# Changing a minibinder against a DinB-like protein

The target was a DinB-like domain-containing protein from Paenibacillus.

Target sequence: MEKRSIDRLEGFVQAIPAKIEQLGCEHMRVPRSEGKWSRLQILGHLCDSAIHNLIRFIDAQHTSGRYTVTSYNQDAWVVAQRYETASVEEVLALWESVNLSILRVISSIPEESLSSSQVLLPDGEIRTLLWLVDDYVEHLNHHLRQILDVD

Starting binder: PPAPLTDEELRELLNPAAAFPDPTPEEEAFLAEHVDELDDDDPGASAGDDGLGFIEKYRRLLEAAR

Folding the sequences together gives this model.
């Protein structure tokens, strides 16, 4: 990667909360269109993604051989968490806290382990742990663009 | 308290081309214009799809620009 994903994630955690606070509760709760998630639901989905990937980043380091990545049902998680009616402040605090945990974990992984630890994805592909970290950050970047209306 | 990022600083922080080495300005513009066509946030998205493989989705878009 041209820019390290760890540095990108650190930048997100430092800068994004203030930008989301500027949007305000009404903007965060308005459905983007019929049948689509609101910005608050997208932020909640990022919390769910962070929770699942925190587990993966830890467990992949301590698995003999390839760590099997299992999918989760993102729609069911968003519903179960009740993000649609949750406090924006609480969901944002969760997002920040879990990503700070991710930063601590991934910053402690030796660079050799990032490239040598392997994950088996649900589609059968084998990737490195570094790839999984990079992919997490790209997914996060994509949704942050949606929340903040970045063109 | 630190000042919030400007719109330009935010755009650069969230630049979809940041994951790729040496993108041309045309490639950056193409990614920025077309990443919204990815539809992984649809409430009707299939169960078990948690957004894995985003790097590959972006790479395919970049290849289409070339």

All structures and outcomes here were computed rather than measured.

## The binder's first loop and outer helices

The first mutant carried D22->E, at a loop aspartate that only grazed target E2. When this change was introduced, the predicted complex was weaker than with the starting binder, which remained the parent (the best design so far). The glutamate held no steady contact. Elsewhere, some contacts formed while binder Y58 lost its hydrogen bond to target H142, so the cost may have been indirect.

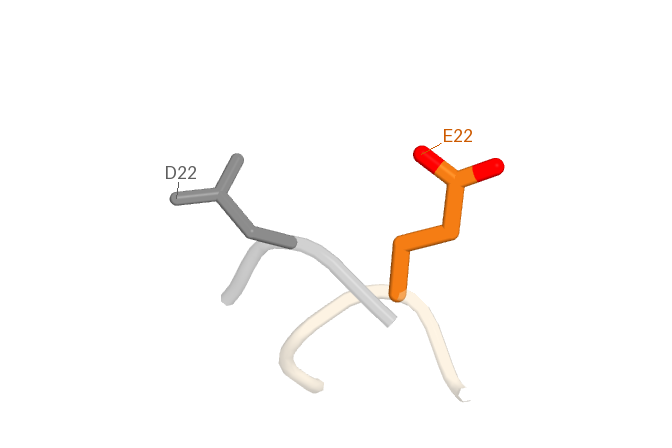
D22->E, with the old binder overlaid on the new pose, old side chain gray and new orange; target residues, blue in close-ups, are out of range here. Each close-up shows one of several predicted models, with close polar atoms joined by dashes; the description keeps to bonds found in a majority of the models.

L14->V changed a helix 1 leucine that lay against target F12, I16, N141, L144 and R145. With valine, the binder likely ranked far below the parent. It could not be placed reliably on the target. A shorter side chain, branched beside the backbone, probably filled this largely nonpolar site poorly.

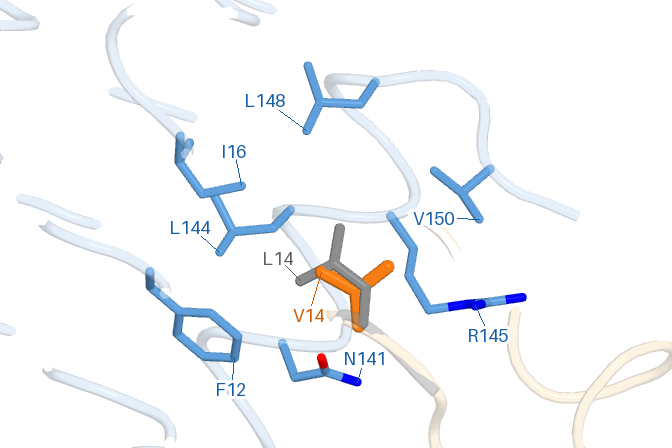
L14->V among target F12, I16, N141, L144 and R145.

F54->W + A65->L altered helix 3, where the phenylalanine touched target H139 and H142 and the alanine had no steady partner. This variant was predicted to bind better and became the parent. W54 kept its backbone hydrogen bond to target D135, retained both histidines and also reached target E138, while L65 stayed clear. The larger ring plausibly covered more surface, but neither change was tested alone.

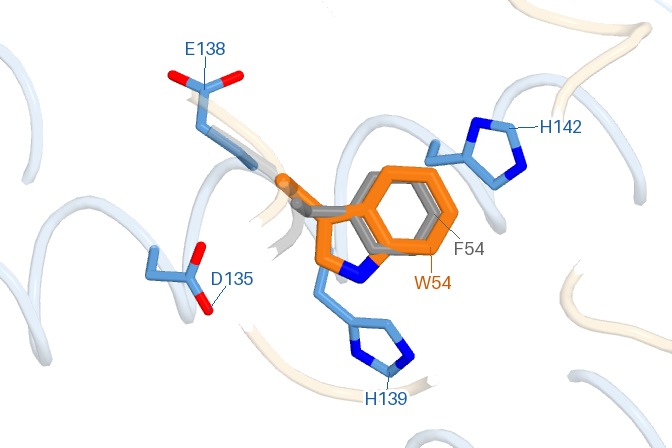
F54->W beside target D135, E138, H139 and H142.

## Along helix 1 and into the loop

L13->M replaced a helix 1 leucine resting on target G11 and F12. Its predicted effect on binding was neutral, and the parent stayed. Methionine added target A15, but binder L14 lost target I16, perhaps an even trade of nonpolar contacts.

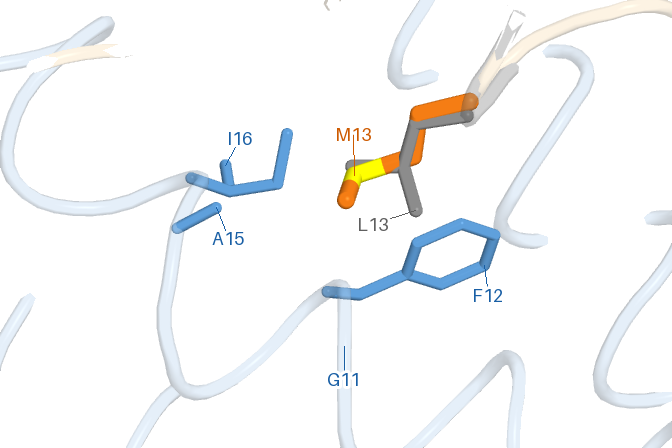
L13->M with target G11, F12, A15 and I16.

A19->S added a hydroxyl to a loop alanine touching target E138. Against the parent, the mutant roughly tied on predicted affinity and was set aside. Serine hydrogen-bonded to that glutamate, while binder R11 lost touch with target V150. The new bond may merely have replaced bonds to water.

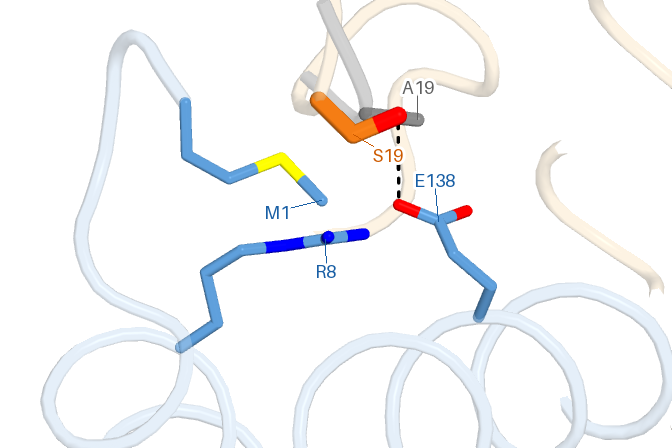
A19->S near target M1, R8 and E138.

P16->F replaced a loop proline lying against target R145. The change destabilized the modelled complex and was dropped. Phenylalanine met the same arginine, so the contacts offered no explanation. Proline's rigidity may have helped shape the loop.

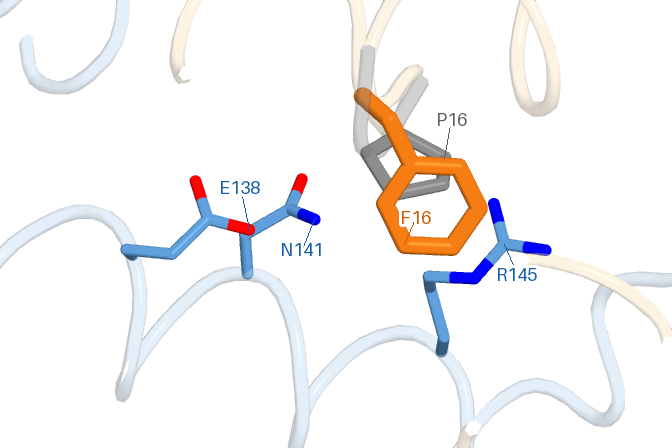
P16->F with target E138, N141 and R145.

D7->S removed a helix 1 charge that only brushed target K19. When serine was introduced, the predicted complex was about as tight, and the parent was retained. Serine found no lasting partner, suggesting that the original contact had contributed little in this parent.

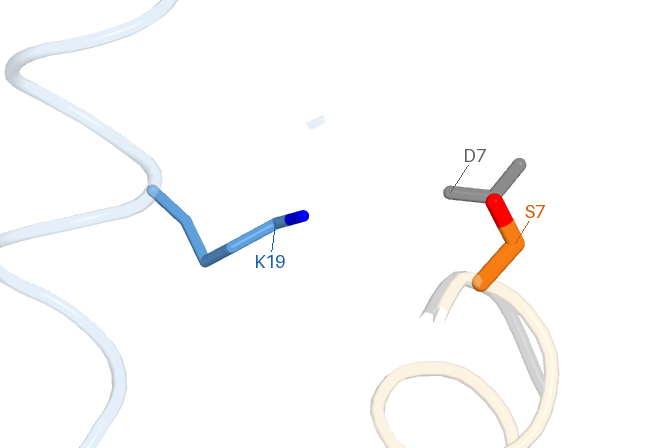
D7->S near target K19.

R11->M replaced a helix 1 arginine that leaned on target V150 and formed a salt bridge with target D151. With methionine, the binder likely ranked far below the parent, so arginine stayed. M11 kept the valine contact but could not pair with the acid. Binder L10 also lost target L148 and V150, and a new salt bridge from binder D7 to target K19 did not compensate. The arginine probably helped hold the helix against the target's tail.

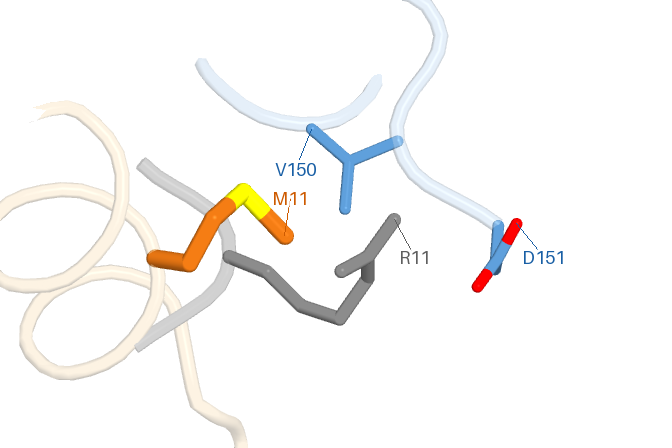
R11->M beside target V150 and D151.

L14->N + A19->D changed the leucine seated against target F12 and L144 and the alanine beside target E138. The computed binding outlook was strongly negative, and both were dropped. The binder shifted, leaving N14 against target T128 and D19 without a steady partner. Losing the leucine's fit probably mattered, though repulsion between the new acid and target E138 may have contributed.

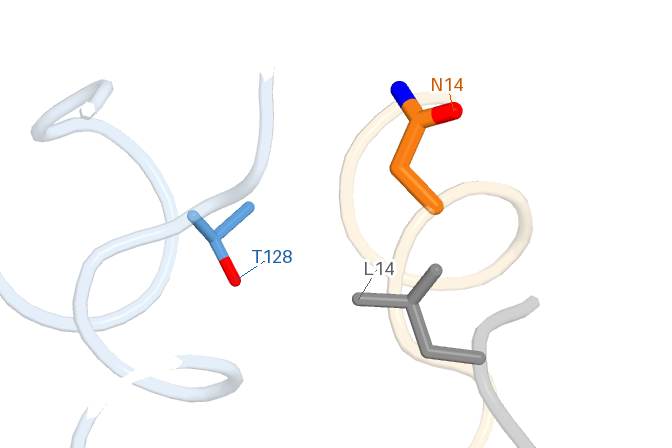
L14->N with target T128, the old binder overlaid on the new pose.

## Helices 2 and 3 and the adjoining loops

A64->R changed a helix 3 alanine with no steady target contact. The variant was predicted to bind better and became the parent. Arginine also stayed off the target. Binder D42 gained contact with target K36 and binder I55 lost target D134, but these indirect shifts did not clearly explain the gain.

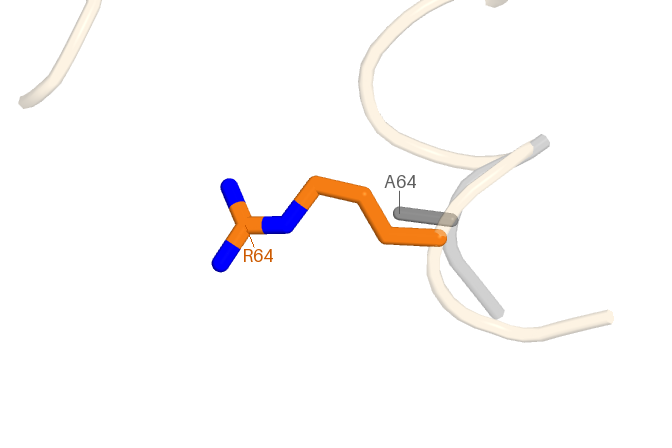
A64->R, with no target residue near enough to draw.

F30->A + E33->R changed two helix 2 residues, neither in regular contact with the target. Against the parent, the mutant lost on predicted affinity and was discarded. Neither new residue engaged the target. Binder I55 gained contacts, but binder D41 lost its salt bridge to target R32, a possible indirect cost.

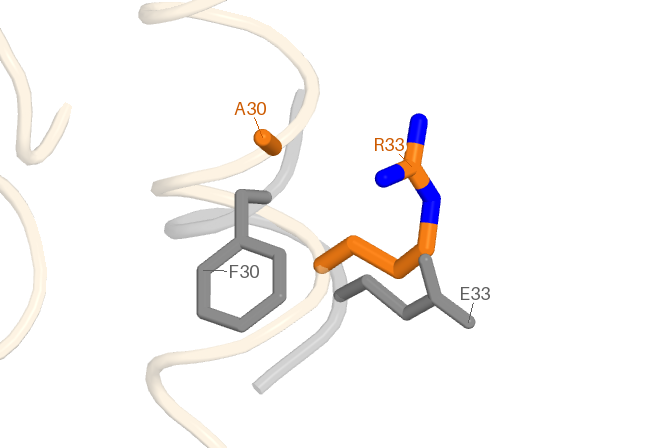
F30->A + E33->R, with no target residue in range.

In P23->A + F30->A + D42->E + S46->A, the first two positions lacked steady partners, D42 formed a salt bridge with target K36, and S46 grazed target Q74. Together the changes stabilized the modelled complex, and all were carried forward. E42 still touched the lysine, without the salt bridge, and the alanines held no steady contacts. Binder P21 gained target E2, while binder I55 gained target W131 and D134. The chain may have settled more favorably, but no single change could be credited.

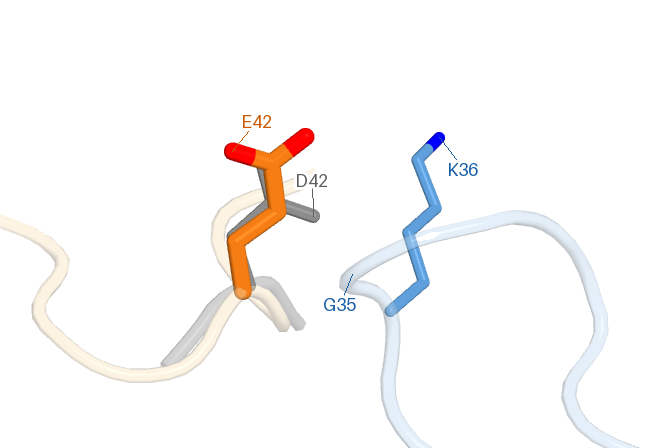
D42->E beside target G35 and K36.

## The loop around binder D41 and the surrounding helices

L10->K + R11->K + D41->L + G44->D involved two regions. In helix 1, L10 touched target K19, L148 and V150, and R11 paired with target D151. In the loop, D41 engaged target R32 and W37, and the G44 backbone hydrogen-bonded to target D75. When these changes were introduced, the predicted complex was far weaker, and none was kept. K10 retained only target V150, K11 merely brushed it, and both loop positions disengaged. Losing salt bridges and putting charge on a nonpolar patch could each have hurt.

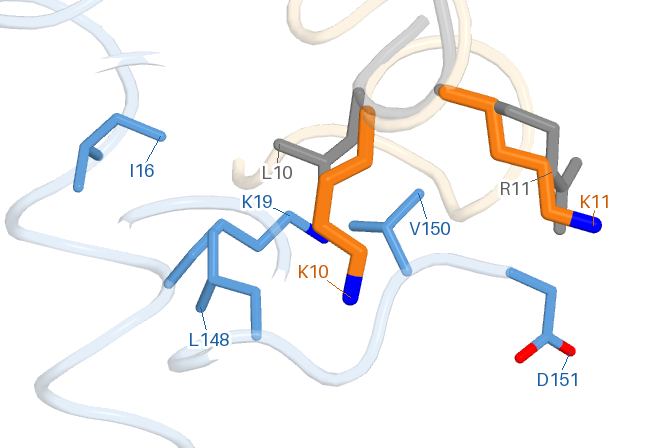
L10->K + R11->K with target K19, L148, V150 and D151.

D41->H + I55->Q changed the same aspartate and a helix 3 isoleucine lying across target W131, D134, D135 and E138. With this pair, the binder likely ranked below the parent, which stayed. H41 touched target W37 and hydrogen-bonded to target D75, but the bridge to target R32 vanished, as did that from binder R11 to target D151. Q55 kept its neighbors and added a hydrogen bond to the backbone of target W131. The lost charge pairs may have outweighed the new bonds.

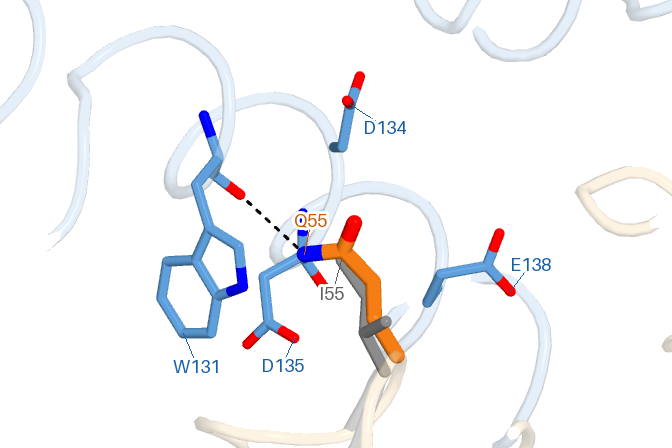
I55->Q among target W131, D134, D135 and E138.

A18->V + D41->E + A45->G + G53->L altered only loops. A18 touched target R8, D41 paired with target R32, A45 skimmed target D75, and the G53 backbone bonded to target D135. The computed binding outlook was strongly negative, and the set was dropped. V18 kept its partner and L53 added target L121, D123 and W131, but E41 and G45 held no steady contacts. Charge alone may not have sufficed at position 41, although replacing glycine 53 could also have strained the loop.

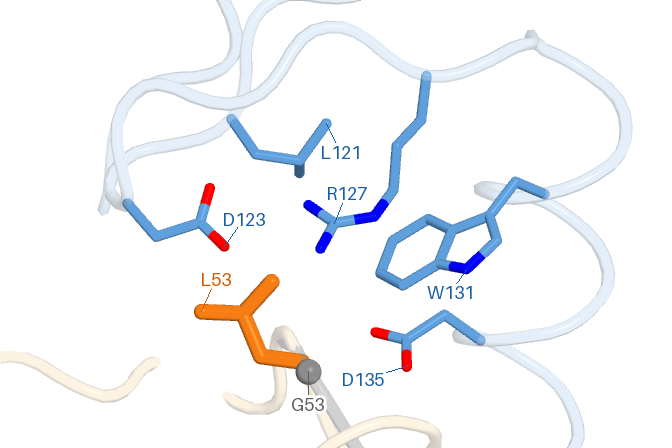
G53->L with target L121, D123, R127, W131 and D135.

E33->R returned alone, at a helix 2 position still without a steady partner. The variant was predicted to bind about as well and was not adopted. Arginine found no partner either, and binder D39 lost contacts with target H142 and Q146. Because this parent already carried F30->A, the pair's earlier cost apparently depended on the surrounding sequence.

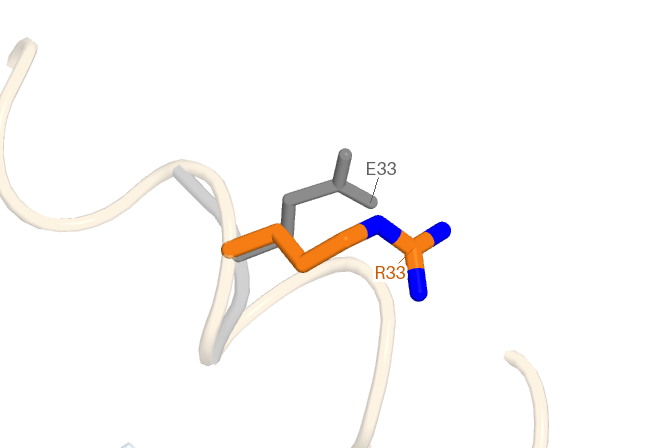
E33->R, with no target residue close enough to show.

In L14->I + V35->Y + P43->N + W54->H, L14 sat against target F12 and L144, and W54 against target E138, H139 and H142. V35 grazed target H142 and R145, and P43 grazed target G35, W37 and D75. Against the parent, the mutant lost heavily on predicted affinity and was discarded. I14 and H54 kept most or all of their partners, while Y35 and N43 added hydrogen bonds to the target's backbone, so the contacts did not explain the loss. Isoleucine, branched like valine, may have fitted poorly, and histidine offered less surface than tryptophan.

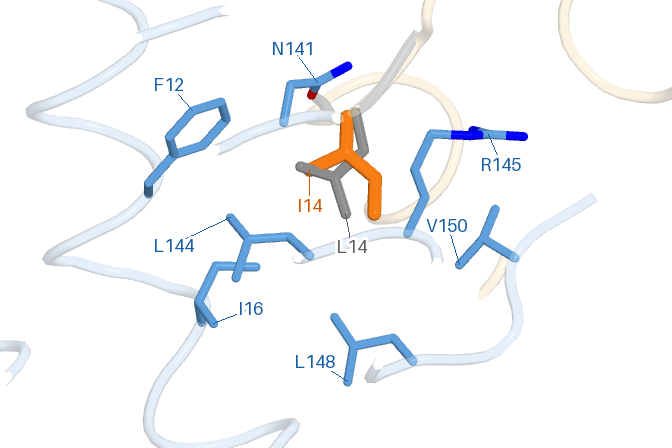
L14->I among target F12, N141, L144, R145 and V150.

## The whole interface

The best design carried P23->A + F30->A + D42->E + S46->A + F54->W + A64->R + A65->L. It was predicted to bind far better than the start, with a confidently modelled interface.

Final binder: PPAPLTDEELRELLNPAAAFPDATPEEEAALAEHVDELDDDEPGAAAGDDGLGWIEKYRRLLERLR

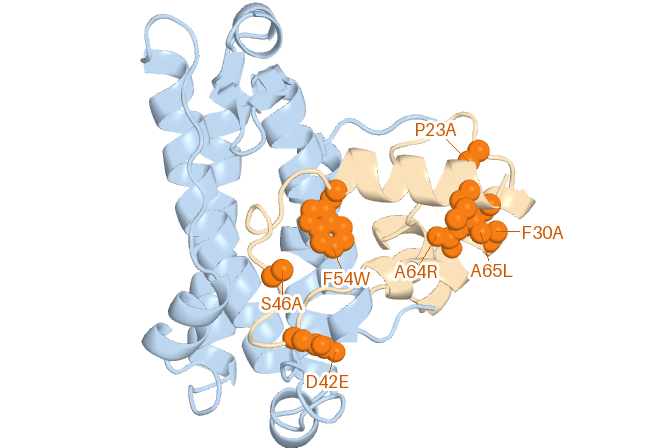
The final complex, with the target pale blue, the binder pale orange and the changed side chains as orange spheres.

On binder helix 1, the predictions favored leucine at 14 against target F12 and L144, and arginine at 11 for target D151, with nonpolar L10 alongside. In the loops, they favored proline over phenylalanine at 16, and aspartate at 41 for target R32 and W37. On helix 3, they favored a large aromatic at 54 over target H139 and H142, next to nonpolar I55, with both backbones bonded to target D135. The evidence for binder positions 10, 41, 54 and 55 came only from combined changes.

Binder positions 7 and 19 tolerated serine, and 13 tolerated methionine. The predictions argued against polar or beta-branched residues at 14, and against giving up the salt bridges at 11 and 41, even in exchange for new contacts elsewhere.